# Editing a nanobody against a Paenibacillus DUF2577 protein

The target was a DUF2577 family protein from Paenibacillus. The site combined parts of several strands with neighbouring loops, and mixed charged side chains with hydrophobic ones.

Target sequence: MIRELGRNDFDRFELATITSITPTRVKVDNMKIELDAFDLIFAEQLTTHKRKVTLGGDTKTEMTIDSPLEVGDRVIVVSTNGGQTYVVLDRAVTL

Starting nanobody (VHH) sequence: QVQLQESGGGLVQAGGSLRLSCAASGNISSRYNAGWYRQAPGKERELVAGIRVNGNPYYADSVKGRFTISRDNAKNTVYLQMNSLKPEDTAVYYCAVRVFAPGSNILSYDYWGQGTQVTVSS

All structures and outcomes here were predicted by a structural model, and though plausible, none was verified by experiment. Residues are numbered sequentially along each chain, without an antibody scheme. At each step a script edited the best design so far, called the parent.

At the start, binder Asn33, Leu47, Arg52 and Tyr58 lay against target Phe38. From CDR3, Arg98 formed salt bridges with target Asp36 and Asp39, while Phe100 rested on target Gly83 and Gln84.

## Step 1: Ala96Ser

Ala96Ser was tried, and predicted binding to the target dropped sharply. Ala96, at the base of CDR3, had no steady target contact, yet with serine there the nanobody could not be placed reliably. The contacts did not explain why an added hydroxyl cost so much, and the parent was kept.

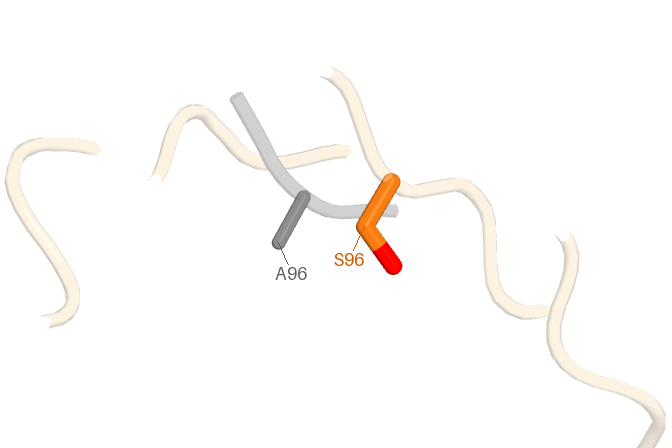
Ala96Ser, with the old side chain gray and the new one orange; target residues, blue in close-ups, are too distant to be drawn here. Throughout, dashed lines are the polar contacts of just the one model drawn; the description keeps to bonds found in a majority of the models.

## Step 2: Tyr58His and Asn105Leu

Consider Tyr58His with Asn105Leu, which tended to leave modelled binding alone. In CDR2, Tyr58 had leaned on target Phe38, whereas the smaller histidine only grazed target Ala37. In CDR3, leucine replaced a hydrogen bond to target Asp9 with simple packing. Neither original contact seemed essential, and the parent stayed.

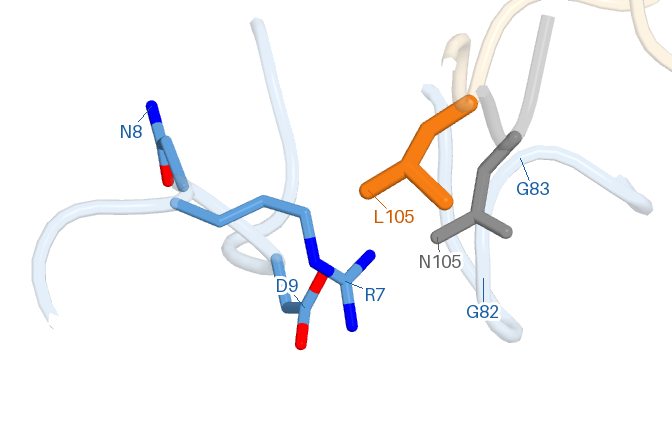
Asn105Leu beside target Arg7, Asn8, Asp9, Gly82 and Gly83.

## Step 3: Ala34Ser and Ile106Ser

Per the model, Ala34Ser with Ile106Ser probably impaired recognition of the target. Ala34 in CDR1 had brushed target Phe38, and Ile106 in CDR3 had lightly touched target Arg12, Met31 and Tyr86. With both made polar, no dependable binding mode emerged. Neither edit could be singled out, and the pair was dropped.

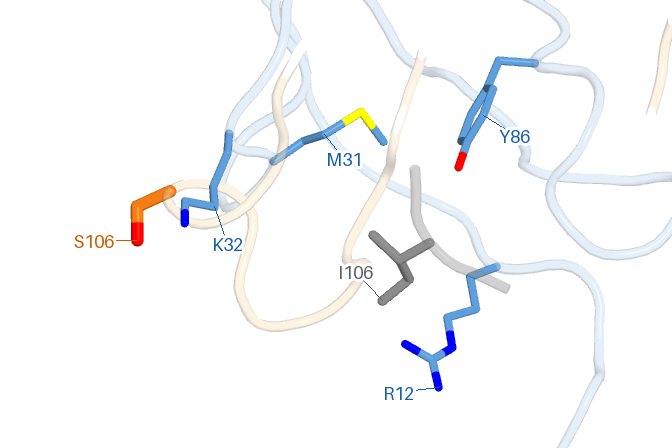
Ile106Ser laid onto the parent's pose, near target Arg12, Met31, Lys32 and Tyr86.

## Step 4: Gly103Arg and Tyr109Val

The variant with Gly103Arg and Tyr109Val was predicted to bind less strongly. Both CDR3 positions were peripheral, Gly103 just reaching target Arg7 and Tyr109 skimming target Lys32 and Ile33. The variant's placement was uncertain, perhaps because arginine brought positive charge near target Arg7, or because the edits altered the loop's shape. The parent remained.

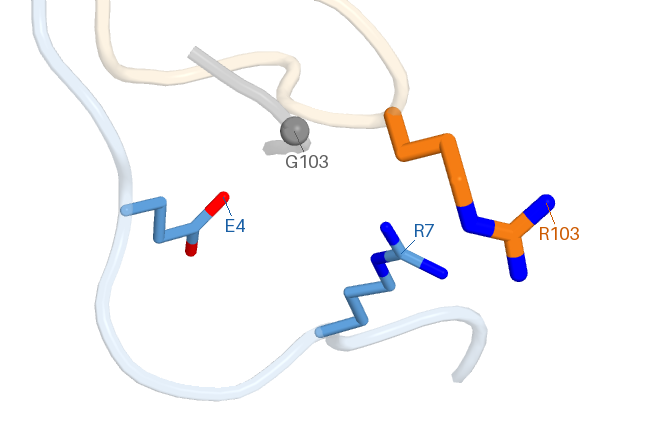
Gly103Arg with target Glu4 and Arg7.

## Step 5: Gly50Asn

Applied to the parent, Gly50Asn was binding-neutral in the model. Gly50 in CDR2 had scarcely reached target Phe38; asparagine lay against that residue and hydrogen-bonded to its backbone. Binder Tyr37 and Arg98 also gained contact with it, but binder Arg52 lost its packing there, Arg98 left target Ile33, and binder Arg45 came near the like-charged target Arg25. Gains and losses apparently cancelled, and the edit was not kept.

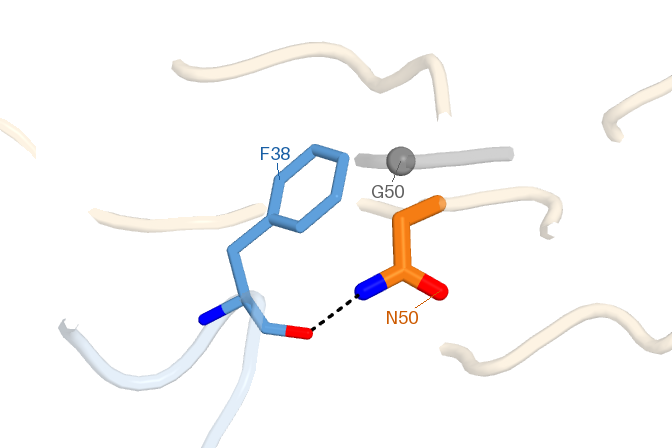
Gly50Asn next to target Phe38.

## Step 6: Gly50Ala

Gly50Ala was tried, and binding to the target rose, per the model. The new methyl group met target Phe38, which glycine had hardly touched, and the pose shifted. Binder Tyr37 gained contact with the same residue, while binder Asn33 hydrogen-bonded to target Asp39 and binder Arg31 to the backbone of target Asn81. In exchange, binder Arg52 let go of target Phe38, and binder Arg98 lost its salt bridge to target Asp36.

Asparagine had also reached the phenylalanine, so the benefit probably lay in doing so with a small, nonpolar group. This variant became the parent.

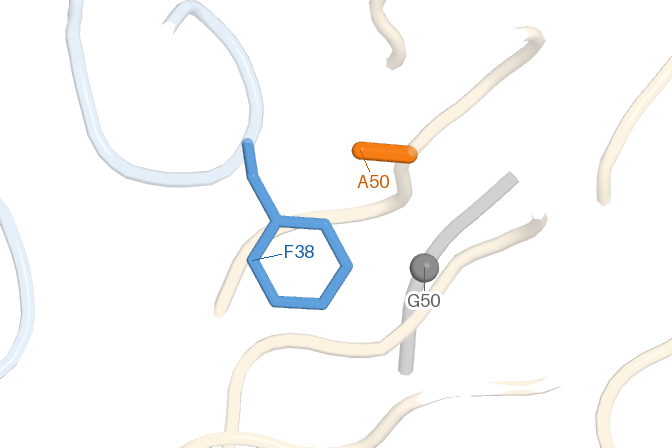
Gly50Ala next to target Phe38.

## Step 7: Arg98Asn and Ile106Leu

Consider Arg98Asn with Ile106Leu, which greatly worsened predicted binding. Binder Arg98 had lain along target Ile33 and Phe38 and paired with target Asp39, while binder Ile106 rested on target Asn30. The variant had no convincing placement and was discarded. Short, neutral asparagine could not supply the salt bridge, making it the likelier cause, though the edits were not separated.

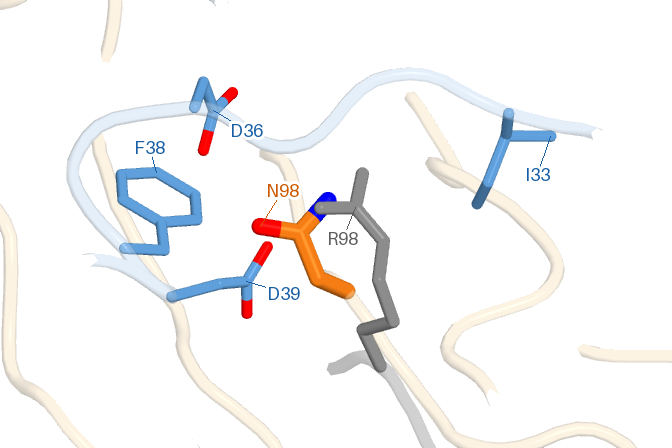
Arg98Asn among target Ile33, Asp36, Phe38 and Asp39.

## Step 8: Tyr58Leu

Per the model, Tyr58Leu probably impaired recognition. Leucine sat against target Ala37, as tyrosine did in this parent, so the differences lay elsewhere. Gains included a salt bridge from binder Arg31 to target Asp9, but binder Asn33, Ala96 and Ile106 lost their respective contacts with target Asp39, Phe38 and Asn30. Replacing a flat ring with a branched chain may have seated the nanobody less well, and tyrosine stayed.

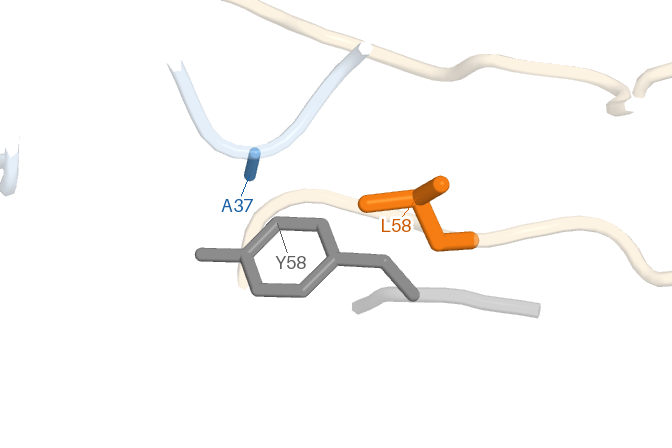
Tyr58Leu beside target Ala37.

## Step 9: Tyr58Arg

The Tyr58Arg variant was expected to bind less strongly. Where tyrosine had rested on target Ala37, arginine hydrogen-bonded to the backbone of target Ala37 and Leu40, and binder Arg98 regained target Asp36. However, binder Arg52 lost its own bond to the target Ala37 backbone, and binder Arg31 and Asn33 lost theirs to target Asn81 and Asp39. The new arginine may have competed with Arg52 for the same backbone, and it was not retained.

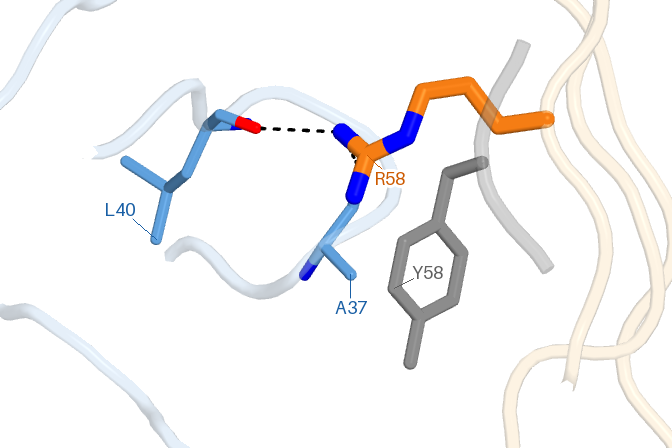
Tyr58Arg with target Ala37 and Leu40.

## Step 10: Arg98Asn and Asn105Ala

Applied to the parent, Arg98Asn with Asn105Ala strongly disfavored modelled binding. The edits removed both the charge facing target Asp39 and the amide at binder position 105, which by now hydrogen-bonded to target Glu14 and Tyr86. No reliable complex resulted, and the parent stood. As in step 7, suspicion fell on losing the arginine, though the second edit could have contributed.

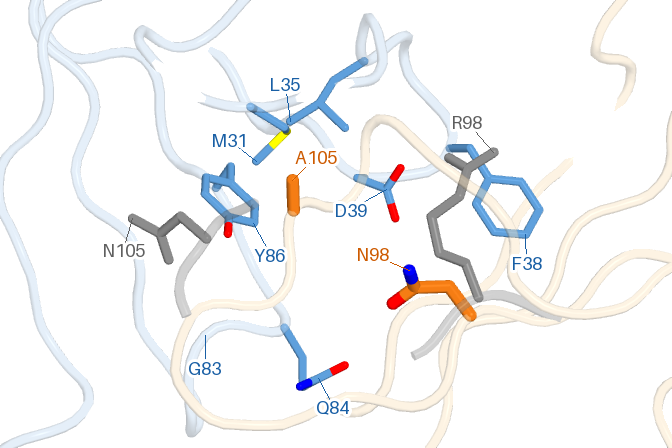
Arg98Asn and Asn105Ala laid onto the parent's pose, with target residues including Met31, Phe38, Asp39 and Tyr86.

## Step 11: Gly35Thr

Gly35Thr was tried, and computed binding fell steeply. Gly35 in CDR1 lay just within reach of target Phe38, and with threonine the model could not settle on a placement. A branched side chain may have taken up room that the target's ring needed. Glycine was kept.

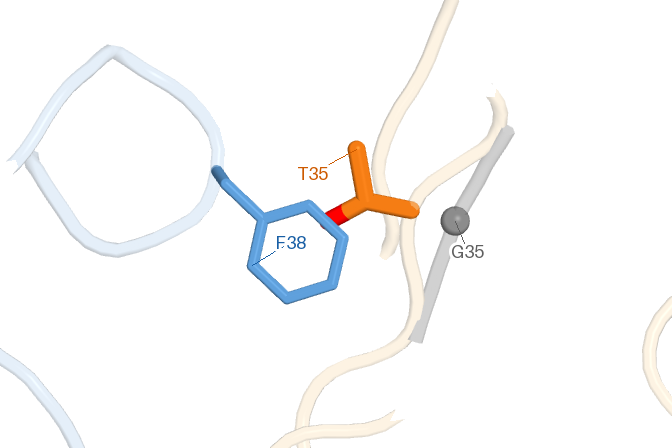
Gly35Thr laid onto the parent's pose, beside target Phe38.

## Step 12: Ala34Tyr and Arg98Tyr

Consider Ala34Tyr with Arg98Tyr, which made predicted binding far worse. Binder Ala34 had only brushed target Phe38, and a bulky ring there may not have fitted. Tyrosine at binder position 98 might have offered surface to target Ile33 and Phe38, but no charge for target Asp39. Either edit could explain the poorly defined complex, and neither was kept.

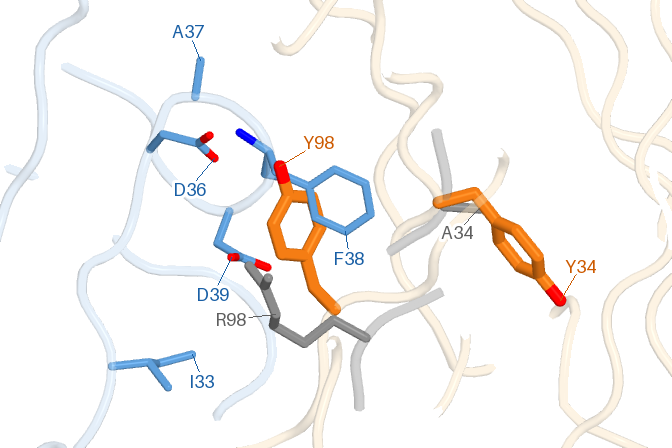
Arg98Tyr and Ala34Tyr laid onto the parent's pose, with target Ile33, Asp36, Ala37, Phe38 and Asp39.

## Step 13: Gly35Asn

Per the model, Gly35Asn probably impaired recognition severely. The parent's glycine lightly touched target Phe38, while the variant could not be positioned with confidence and was set aside. Asparagine and threonine differ in shape but fared alike, suggesting that this position had little room for a side chain, or little tolerance for a polar one.

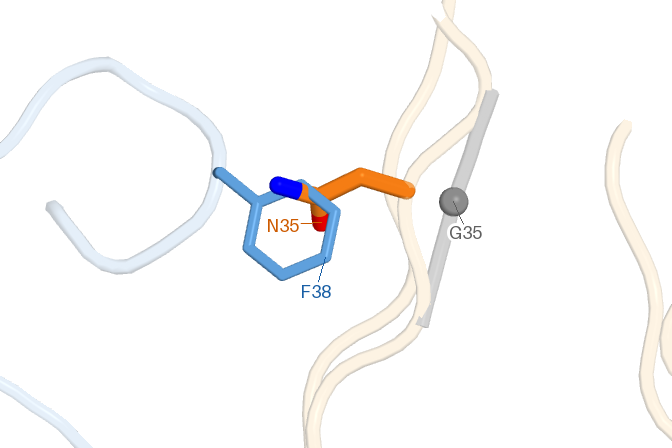
Gly35Asn laid onto the parent's pose, beside target Phe38.

## Step 14: Ala96Ser and Ile106Ser

The variant with Ala96Ser and Ile106Ser was predicted to bind more strongly. Binder Ser96 kept alanine's contact with target Phe38, and binder Ser106 exchanged isoleucine's packing against target Asn30 for a hydrogen bond between their backbones. Binder Arg98 recovered its salt bridge to target Asp36, binder Tyr37 settled against that aspartate, and binder Asn105 bonded to the backbone of target Asp29. Some packing against target Ile33 and Tyr86 was lost.

This became the parent. Both edits had appeared in unfavorable variants of the starting design, Ala96Ser alone and Ile106Ser with Ala34Ser. The pose that followed Gly50Ala may have made them acceptable, though their separate contributions remained unknown.

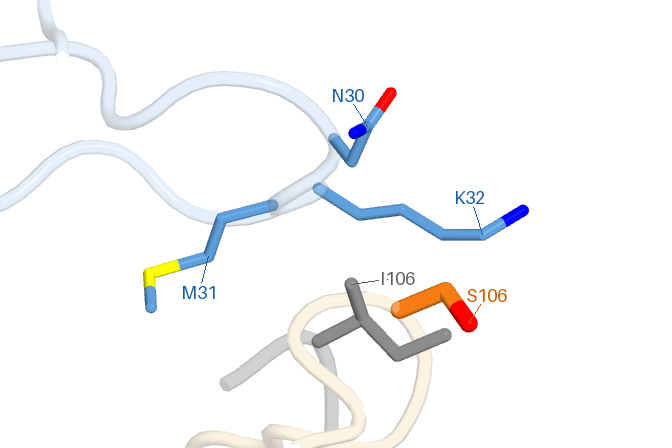
Ile106Ser alongside target Asn30, Met31 and Lys32.

## Step 15: Arg52Ser and Tyr58Phe

Applied to the parent, Arg52Ser with Tyr58Phe heavily disfavored predicted binding. Arg52 in CDR2 had hydrogen-bonded to the backbone of target Ala37 and Leu40, which serine was probably too short to reach. Phenylalanine retained the ring that had met target Ala37, so it seemed the milder edit, although it was not tested alone. The complex was ill-defined, and the parent was unchanged.

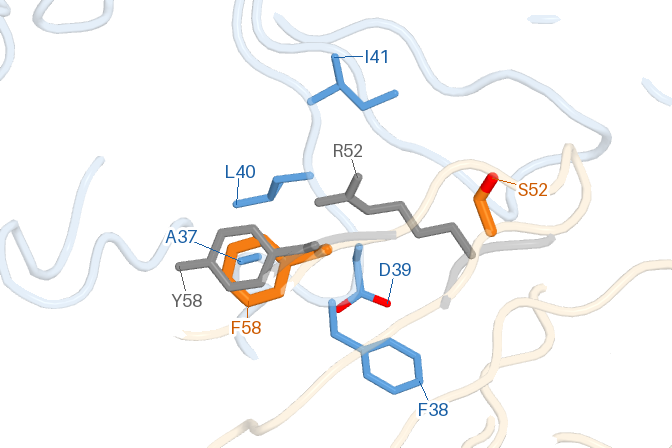
Arg52Ser and Tyr58Phe with the target stretch from Ala37 to Ile41.

## Step 16: Ala34Ser and Tyr58His

Ala34Ser and Tyr58His were tried together, and modelled binding rose. Like the residues they replaced, binder Ser34 grazed target Phe38 and binder His58 rested on target Ala37. Binder Arg31 lost its hydrogen bond to the backbone of target Asn81, so the contacts did not account for the gain. Both edits were carried forward.

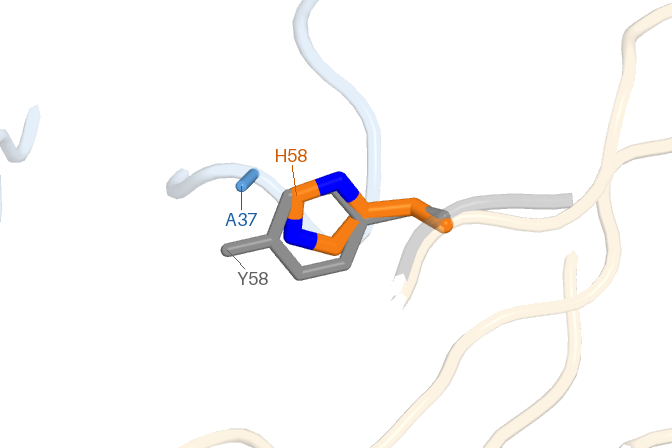
Tyr58His beside target Ala37.

## The resulting design and what the target wants

The best design carried Ala34Ser, Gly50Ala, Tyr58His, Ala96Ser and Ile106Ser. It was predicted to bind far better than the start, with moderate confidence in its interface.

Final sequence: QVQLQESGGGLVQAGGSLRLSCAASGNISSRYNSGWYRQAPGKERELVAAIRVNGNPHYADSVKGRFTISRDNAKNTVYLQMNSLKPEDTAVYYCSVRVFAPGSNSLSYDYWGQGTQVTVSS

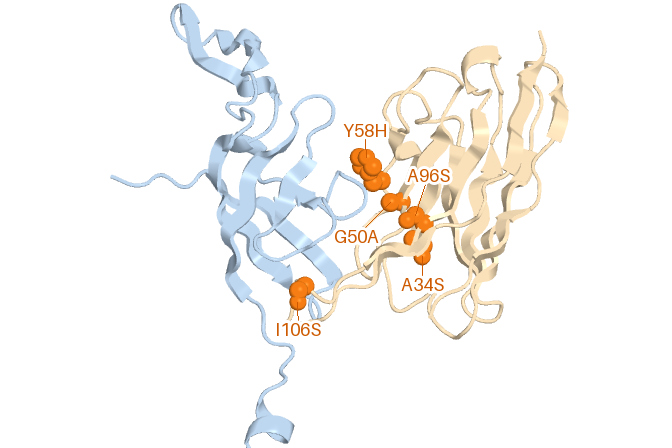
The whole final complex, with the target pale blue, the binder pale orange and the side chains that differ from the start as orange spheres.

The predictions favored a close fit around target Phe38, formed by binder Asn33, Tyr37, Leu47, Ala50, Ser96 and Arg98. Alanine did better at binder position 50 than glycine or asparagine, while position 35 did best as glycine.

They also favored long, positive side chains at binder position 98, facing target Asp36 and Asp39, and at 52, reaching the backbone of target Ala37 and Leu40, although these arginines were only replaced in paired edits. At binder position 58, a tyrosine or histidine ring suited target Ala37. In CDR3, the unedited Phe100 lay among target Met31, Leu35 and Tyr86, while Asn105 and Ser106 supplied hydrogen bonds.

The predictions argued against removing either arginine, placing threonine or asparagine at binder position 35, or using leucine or arginine at 58. Serines at 34, 96 and 106 were favored only in pairs of edits made after the pose had shifted, so their value probably depended on the rest of the design.